Interviewer: The binder covers a strand edge and the neighboring loops of an SCP domain-containing protein from Microbispora.

The target sequence is: MLAEHNAYRARHGSPPLSLDPALTAFAADWARTIAAAGTLKHSTAPQLGYGENLYWGAPAQPTPAAIVKAWYDRIASYDWSKPGYDRTSGPFTQVVWKSSTRLGVGLARSAHGGWYAVAVYAPGGNVIGQYVDNVPRPL

The starting 78-residue minibinder is: QLSFAGDGDYGPEEMARATFIQAPRELPLDESRRMMIEVARALGLDEDEVRRAIEAARAERPELFREVDIEEFLREYR

Predicted starting complex, target first:
Amino acid sequence: MLAEHNAYRARHGSPPLSLDPALTAFAADWARTIAAAGTLKHSTAPQLGYGENLYWGAPAQPTPAAIVKAWYDRIASYDWSKPGYDRTSGPFTQVVWKSSTRLGVGLARSAHGGWYAVAVYAPGGNVIGQYVDNVPRPL
Amino acid sequence: QLSFAGDGDYGPEEMARATFIQAPRELPLDESRRMMIEVARALGLDEDEVRRAIEAARAERPELFREVDIEEFLREYR
Repeated sequence: MLAEHNAYRARHGSPPLSLDPALTAFAADWARTIAAAGTLKHSTAPQLGYGENLYWGAPAQPTPAAIVKAWYDRIASYDWSKPGYDRTSGPFTQVVWKSSTRLGVGLARSAHGGWYAVAVYAPGGNVIGQYVDNVPRPL
Repeated sequence: QLSFAGDGDYGPEEMARATFIQAPRELPLDESRRMMIEVARALGLDEDEVRRAIEAARAERPELFREVDIEEFLREYR
């Protein structure tokens, strides 16, 4: 997932992320938690100033490329004339968020066979008033 | 393979609705129905939840579900 993030980030002129073992441990644990619950639910990480992207897929185990593409493709919903938060485009803006520097990732399978992925970002993106500086247009 | 990504909290019924809309855009009718069944089972949905998810998906995109018989789908699901 790191390489895929960094490829999309490079398209937007955003610096690369680096993996963080503590964020990865958190993301893996949260992926197991939401897989056990059978729902997409944000952890407490956003309240602590982290960013968080959630993914669900079935029936096959998703590739890292498929997961990050699912988040990035939300670019289709982003209004470049009115930069800001939107529930539909939020996953995209976090992927390319310029000031985010660290990434943690997790993947878990539910008892029913679905796959849940979590990415956690530090510093968190999607900060109101910061979209113009942190979500560059593609180069 | 069907997937869902969004910002916010989503229950399994909403996740099913979103992925049910994807299937007929990407797959032939028979394969689409089989994939929707696999997705519903992977989300652990009961029959009433599946019915609501299909009905919501059809209401949102009726052109994609014109040939879908909900009662036939549910008979295959159970």

How do they fit together?

Designer: The structures and changes in binding here are all computed, not measured. The binder's first strand pairs with the target strand carrying W56, the following loop runs past target H42 and R87, and two binder helices lie over W56 and P59.

Interviewer: Take P12E. Binder P12, in the first helix, only grazes target G38.

Designer: It is predicted to be strongly deleterious, and the design has no reliable pose. So slight a contact hardly explains that; proline's rigidity may help shape the start of the helix.

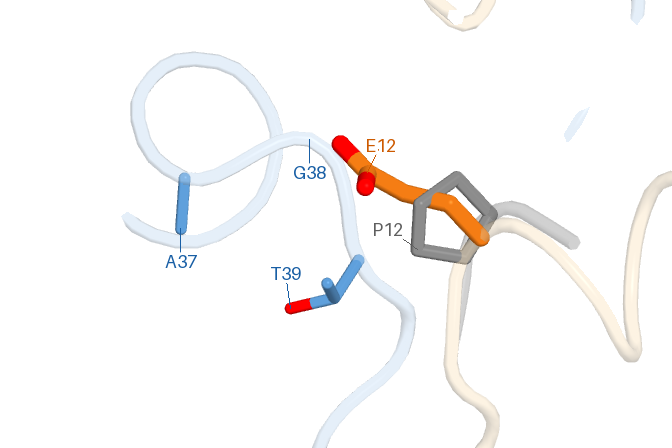
P12E near target A37, G38 and T39, with the old side chain gray, the new one orange and target residues blue. These views use one predicted model apiece and draw its polar contacts as dashes; the text goes by what most predictions agree on, which may be fewer bonds.

Interviewer: What about S3N+F4P, in the binder's strand? S3 rests on target Y55, while F4 touches target L40 and pairs its backbone with W56.

Designer: The pair is expected to reduce affinity sharply. No convincing complex emerges. Proline lacks the amide hydrogen used in strand pairing, which makes it a suspect, though S3N may contribute.

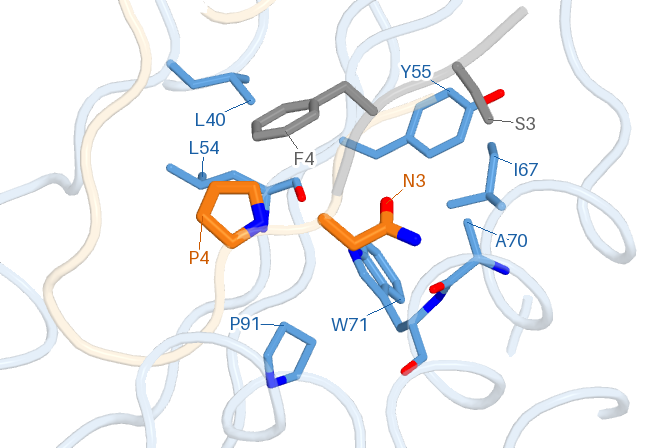
S3N+F4P laid onto the parent's pose, with target L40, Y55 and A70 among the residues drawn.

Interviewer: And A5P+E38R? In the binder's loop, A5 touches target A70 and its backbone hydrogen-bonds to R74. In the second helix, E38 lies against target P59.

Designer: That is predicted to be neutral, so the parent sequence stays. Both new residues keep those contacts. Binder G6 gains a backbone bond to target L54, and binder D7 trades target H42 and Y85 for salt bridges with R74 and R87. Gains and losses may cancel.

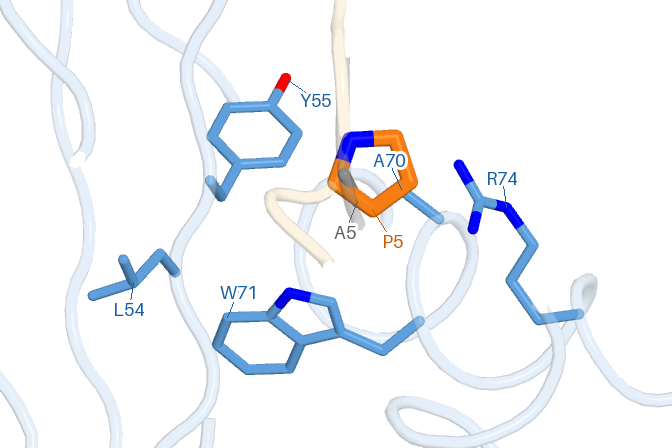
A5P beside target Y55, A70, W71 and R74.

Interviewer: How does L43E fare? That leucine, in the binder's second helix, sits on target W56.

Designer: It is predicted to impair binding severely, leaving the binder's placement uncertain. A charged carboxylate is probably a poor replacement for a hydrocarbon against tryptophan's ring.

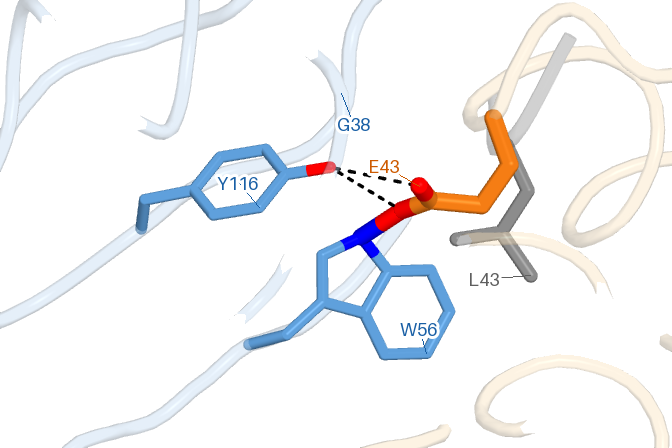
L43E with target G38, W56 and Y116.

Interviewer: Consider A5L+Y10W. Binder A5 contacts target A70 and R74. Binder Y10, also in the loop, touches and hydrogen-bonds to target L40 and R87, and its backbone bonds to T39.

Designer: The combination is predicted to be deleterious. L5 spreads across target Y55, A70, W71 and R74, but W10 keeps only the backbone bond to L40, and binder D7 loses target H42 and Y85. The lost polar contacts may outweigh the added packing, though either substitution could be responsible.

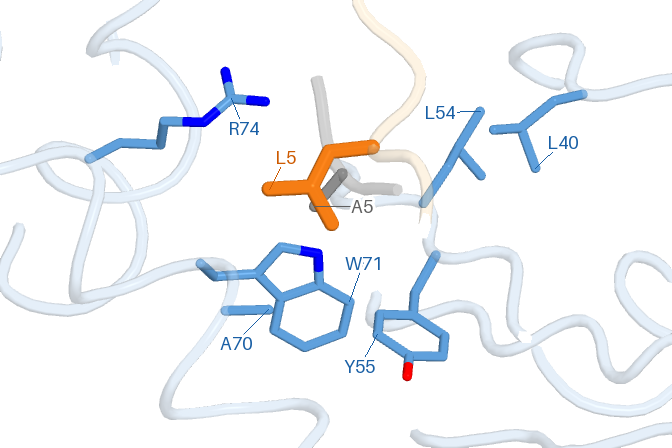
A5L among target Y55, A70, W71 and R74.

Interviewer: What happens with G6Y+T19V? Binder G6, in the loop, skims target L54, R74, R87 and P91. Binder T19, in the first helix, meets target W56.

Designer: This design is expected to enhance affinity greatly and becomes the parent sequence. Y6 hydrogen-bonds to target R74 and lies against R74 and T88. V19 stays on W56, which binder F4 now reaches too, although binder A5, D7 and G8 each lose a backbone hydrogen bond. Tyrosine plausibly fills unused space while valine offers a less polar surface, but their shares cannot be separated.

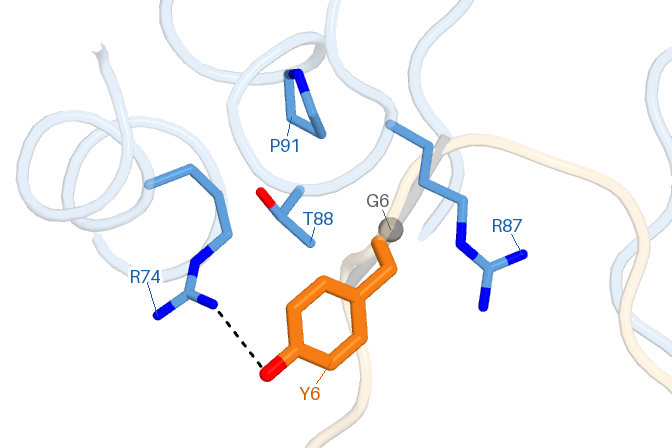
G6Y with target R74, R87, T88 and P91.

Interviewer: How about D9Q? That loop aspartate leans on target K41 and hydrogen-bonds to the backbone of H42.

Designer: It is predicted to impair binding heavily. Q9 still touches K41 but loses the hydrogen bond, and binder F4 slips off target W56. Aspartate's short carboxylate seems well placed for that backbone, and its charge may suit the lysine.

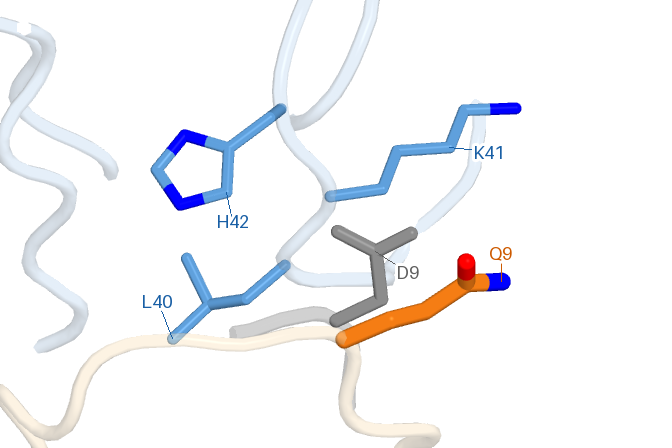
D9Q alongside target L40, K41 and H42.

Interviewer: And E14D+L43F? Binder E14, in the first helix, has no lasting target contact, while binder L43 sits on target W56.

Designer: Together they are predicted to be highly deleterious, and no dependable pose remains. Phenylalanine may be too bulky there, or aspartate, a poorer helix former than glutamate, may unsettle the helix.

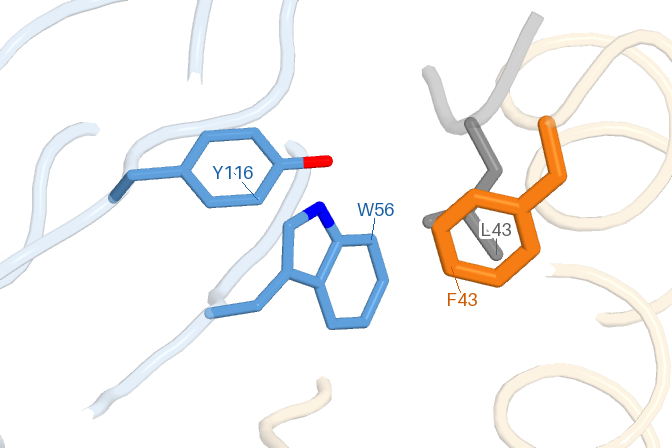
L43F with target W56 and Y116.

Interviewer: What does V39S do? This valine in the binder's second helix also contacts target W56.

Designer: It is predicted to improve binding and is carried into the parent sequence. S39 still touches W56, so the contacts offer no clear explanation. A smaller side chain may let the helix settle more comfortably.

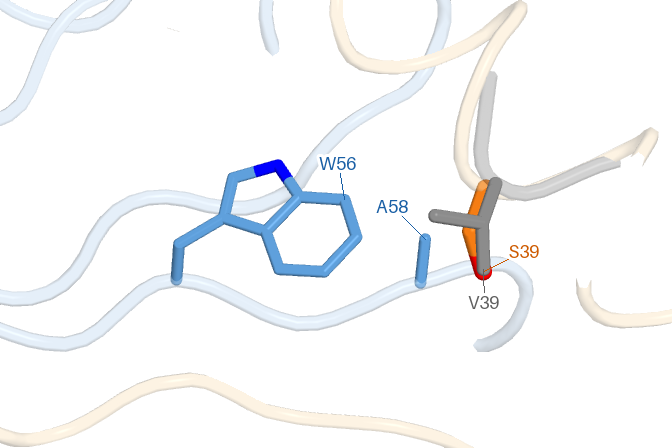
V39S next to target W56 and A58.

Interviewer: Take D9T, again replacing the binder aspartate that touches target K41 and bonds to the H42 backbone.

Designer: That is expected to reduce affinity. T9 keeps K41 but misses the hydrogen bond, and binder S39 leaves target W56. Glutamine and threonine lose the same bond, suggesting that polarity alone is insufficient.

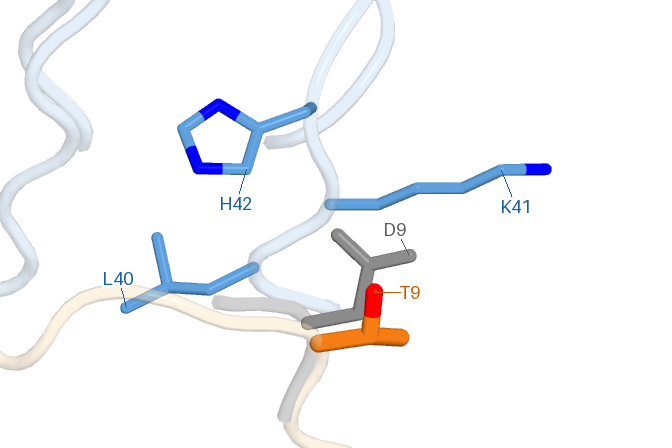
D9T alongside target L40, K41 and H42.

Interviewer: What about Y10E+R41Q? Binder Y10 hydrogen-bonds to target R87 and, through its backbone, to T39 and L40. Binder R41, in the second helix, brushes target H112.

Designer: The pair is predicted to impair binding greatly, with no trustworthy pose. Glutamate might seem a natural partner for arginine, but it gives up tyrosine's ring and reach. That could be the cause, although R41Q cannot be excluded.

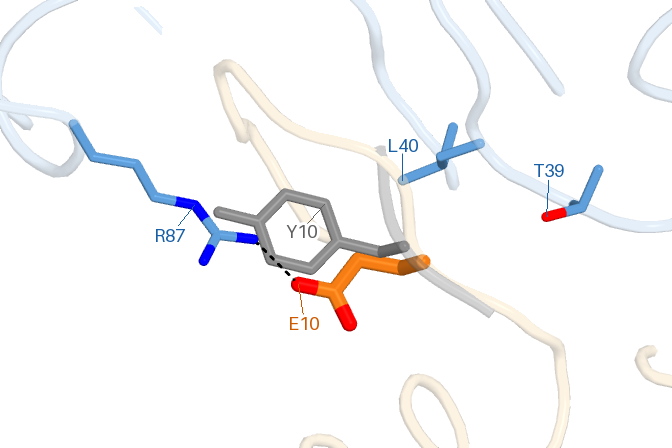
Y10E with target T39, L40 and R87.

Interviewer: And P24A+V50A? They sit in the binder's first and third helices, and neither has a sustained contact with the target.

Designer: They are predicted to be beneficial, and both join the parent sequence. The alanines make no steady contact either, while binder Y10 gains packing on target R87 and loses its backbone bond to T39. The effect is presumably indirect, perhaps because alanine favors helices.

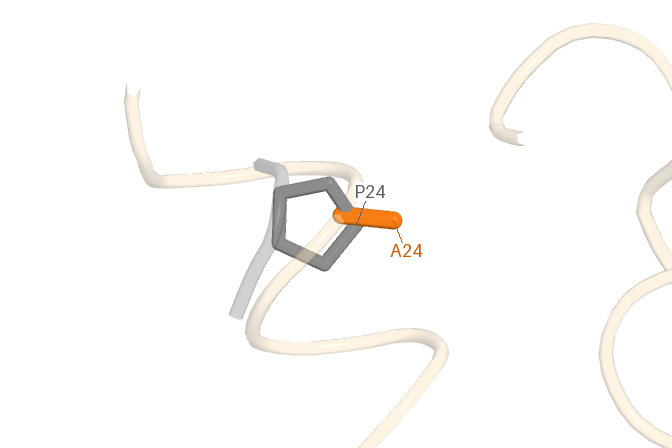
P24A, with no target residue near enough to be drawn.

Interviewer: How does R41P+L43S fare? In the binder's second helix, R41 just reaches target H112 and L43 rests on target W56.

Designer: This design is expected to reduce affinity substantially. P41 still grazes H112, but S43 loses W56. Binder Q1, L2 and P12 gain contacts with target A58, W56 and T39, respectively. Those apparently cannot offset losing the leucine, putting proline in a helix, or both.

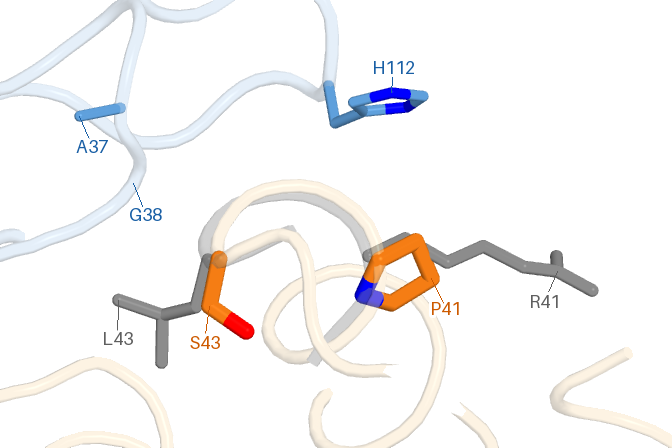
R41P+L43S near target A37, G38 and H112, with the old binder laid onto the new pose.

Interviewer: What about A5L alone? Binder A5 now touches just target A70.

Designer: It is predicted to be strongly deleterious. L5 again reaches target Y55, A70, W71 and R74, and binder D7, Y10 and M15 pick up contacts. However, binder Y6 loses target T88, and D7 loses its packing on target Y85 and its backbone pairing with R87. The larger side chain probably pushes the loop out of place.

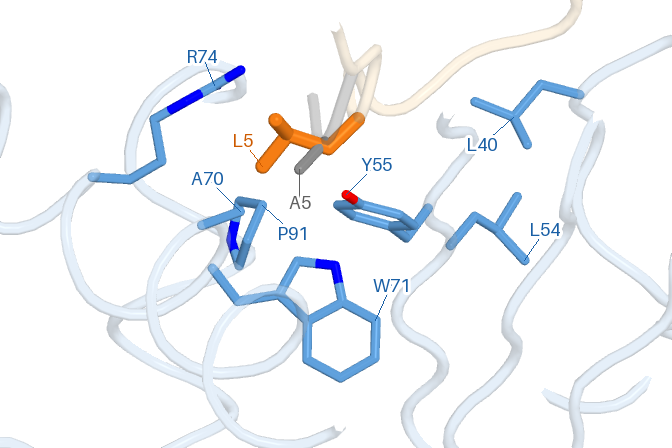
A5L among target Y55, A70, W71, R74 and P91.

Interviewer: And A5G+E14D? Binder A5 rests on target A70, and binder E14 now lightly touches target R87.

Designer: The prediction is that they impair binding badly. G5 loses A70 and merely skims target L54, W71 and P91. D14 has no steady contact, though binder Y10 regains its bond to target T39. Glycine may loosen the loop, but E14D appears in both this and an earlier unfavorable pair, so the cause is unresolved.

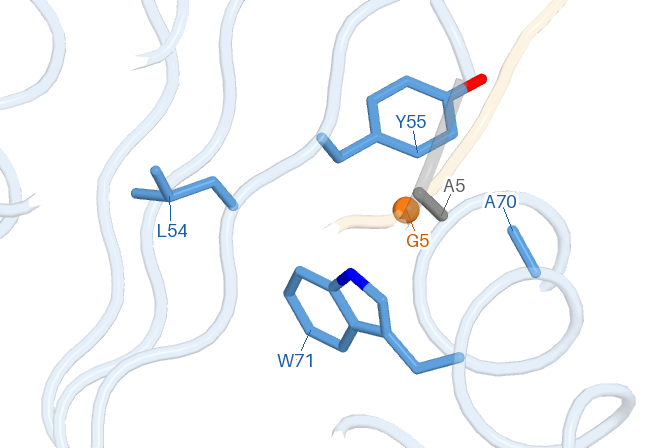
A5G with target L54, Y55, A70 and W71.

Interviewer: Consider L2P+D9E. Binder L2, in the strand, pairs its backbone with target A58. Binder D9 contacts target K41 and the H42 backbone.

Designer: This is expected to reduce affinity steeply. P2 keeps the A58 bond and E9 still touches K41, but both E9 and binder G8 lack their bonds to target H42. Since glutamate retains the charge, aspartate's length seems to matter, although the proline may share the cost.

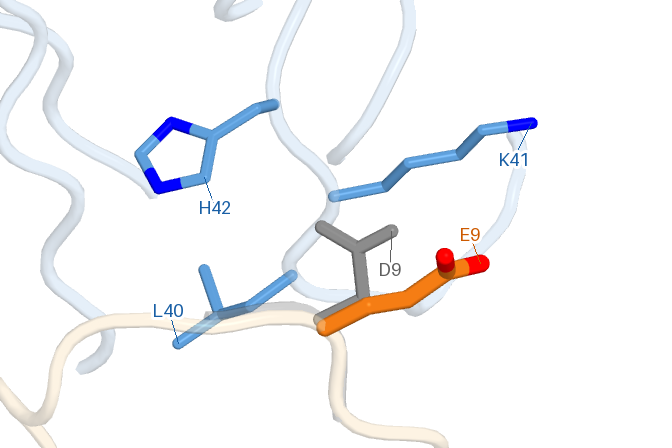
D9E alongside target L40, K41 and H42.

Interviewer: Which design is best overall?

Designer: The one carrying G6Y+T19V+P24A+V39S+V50A. It is predicted to improve binding greatly over the start, with a confidently modelled interface.

Its sequence is: QLSFAYDGDYGPEEMARAVFIQAARELPLDESRRMMIESARALGLDEDEARRAIEAARAERPELFREVDIEEFLREYR

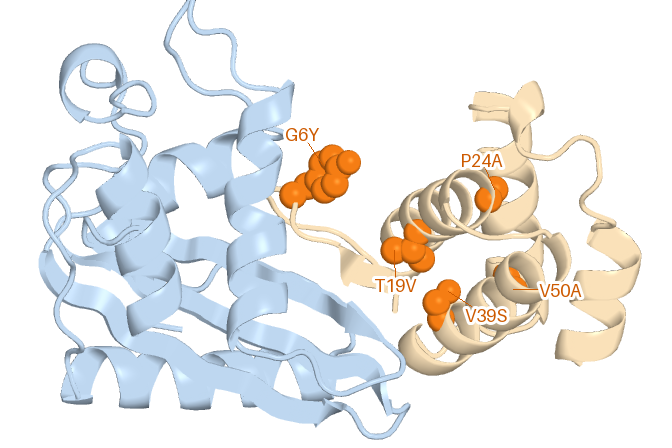
The final complex, with the target pale blue, the binder pale orange and the side chains that differ from the start as orange spheres.

Interviewer: So what does this target want from a binder?

Designer: The predictions favor a strand that pairs with target W56 and A58, with binder F4 against L40 and W56. Around W56, they favor nonpolar binder residues M15, V19 and L43, with a small serine at 39.

In the binder's loop, they favor a compact side chain at 5 against target A70, and tyrosines at 6 and 10 to hydrogen-bond with target R74 and R87. Binder D7 holds target H42, Y85 and R87, while position 9 appears to need aspartate to meet the H42 backbone.

The predictions argue against leucine at binder position 5, charge at 43, glutamate in place of P12, and replacing D9. With less certainty, because these come in pairs, they also disfavor proline at 4 or 41, glycine at 5, aspartate at 14, and replacing Y10.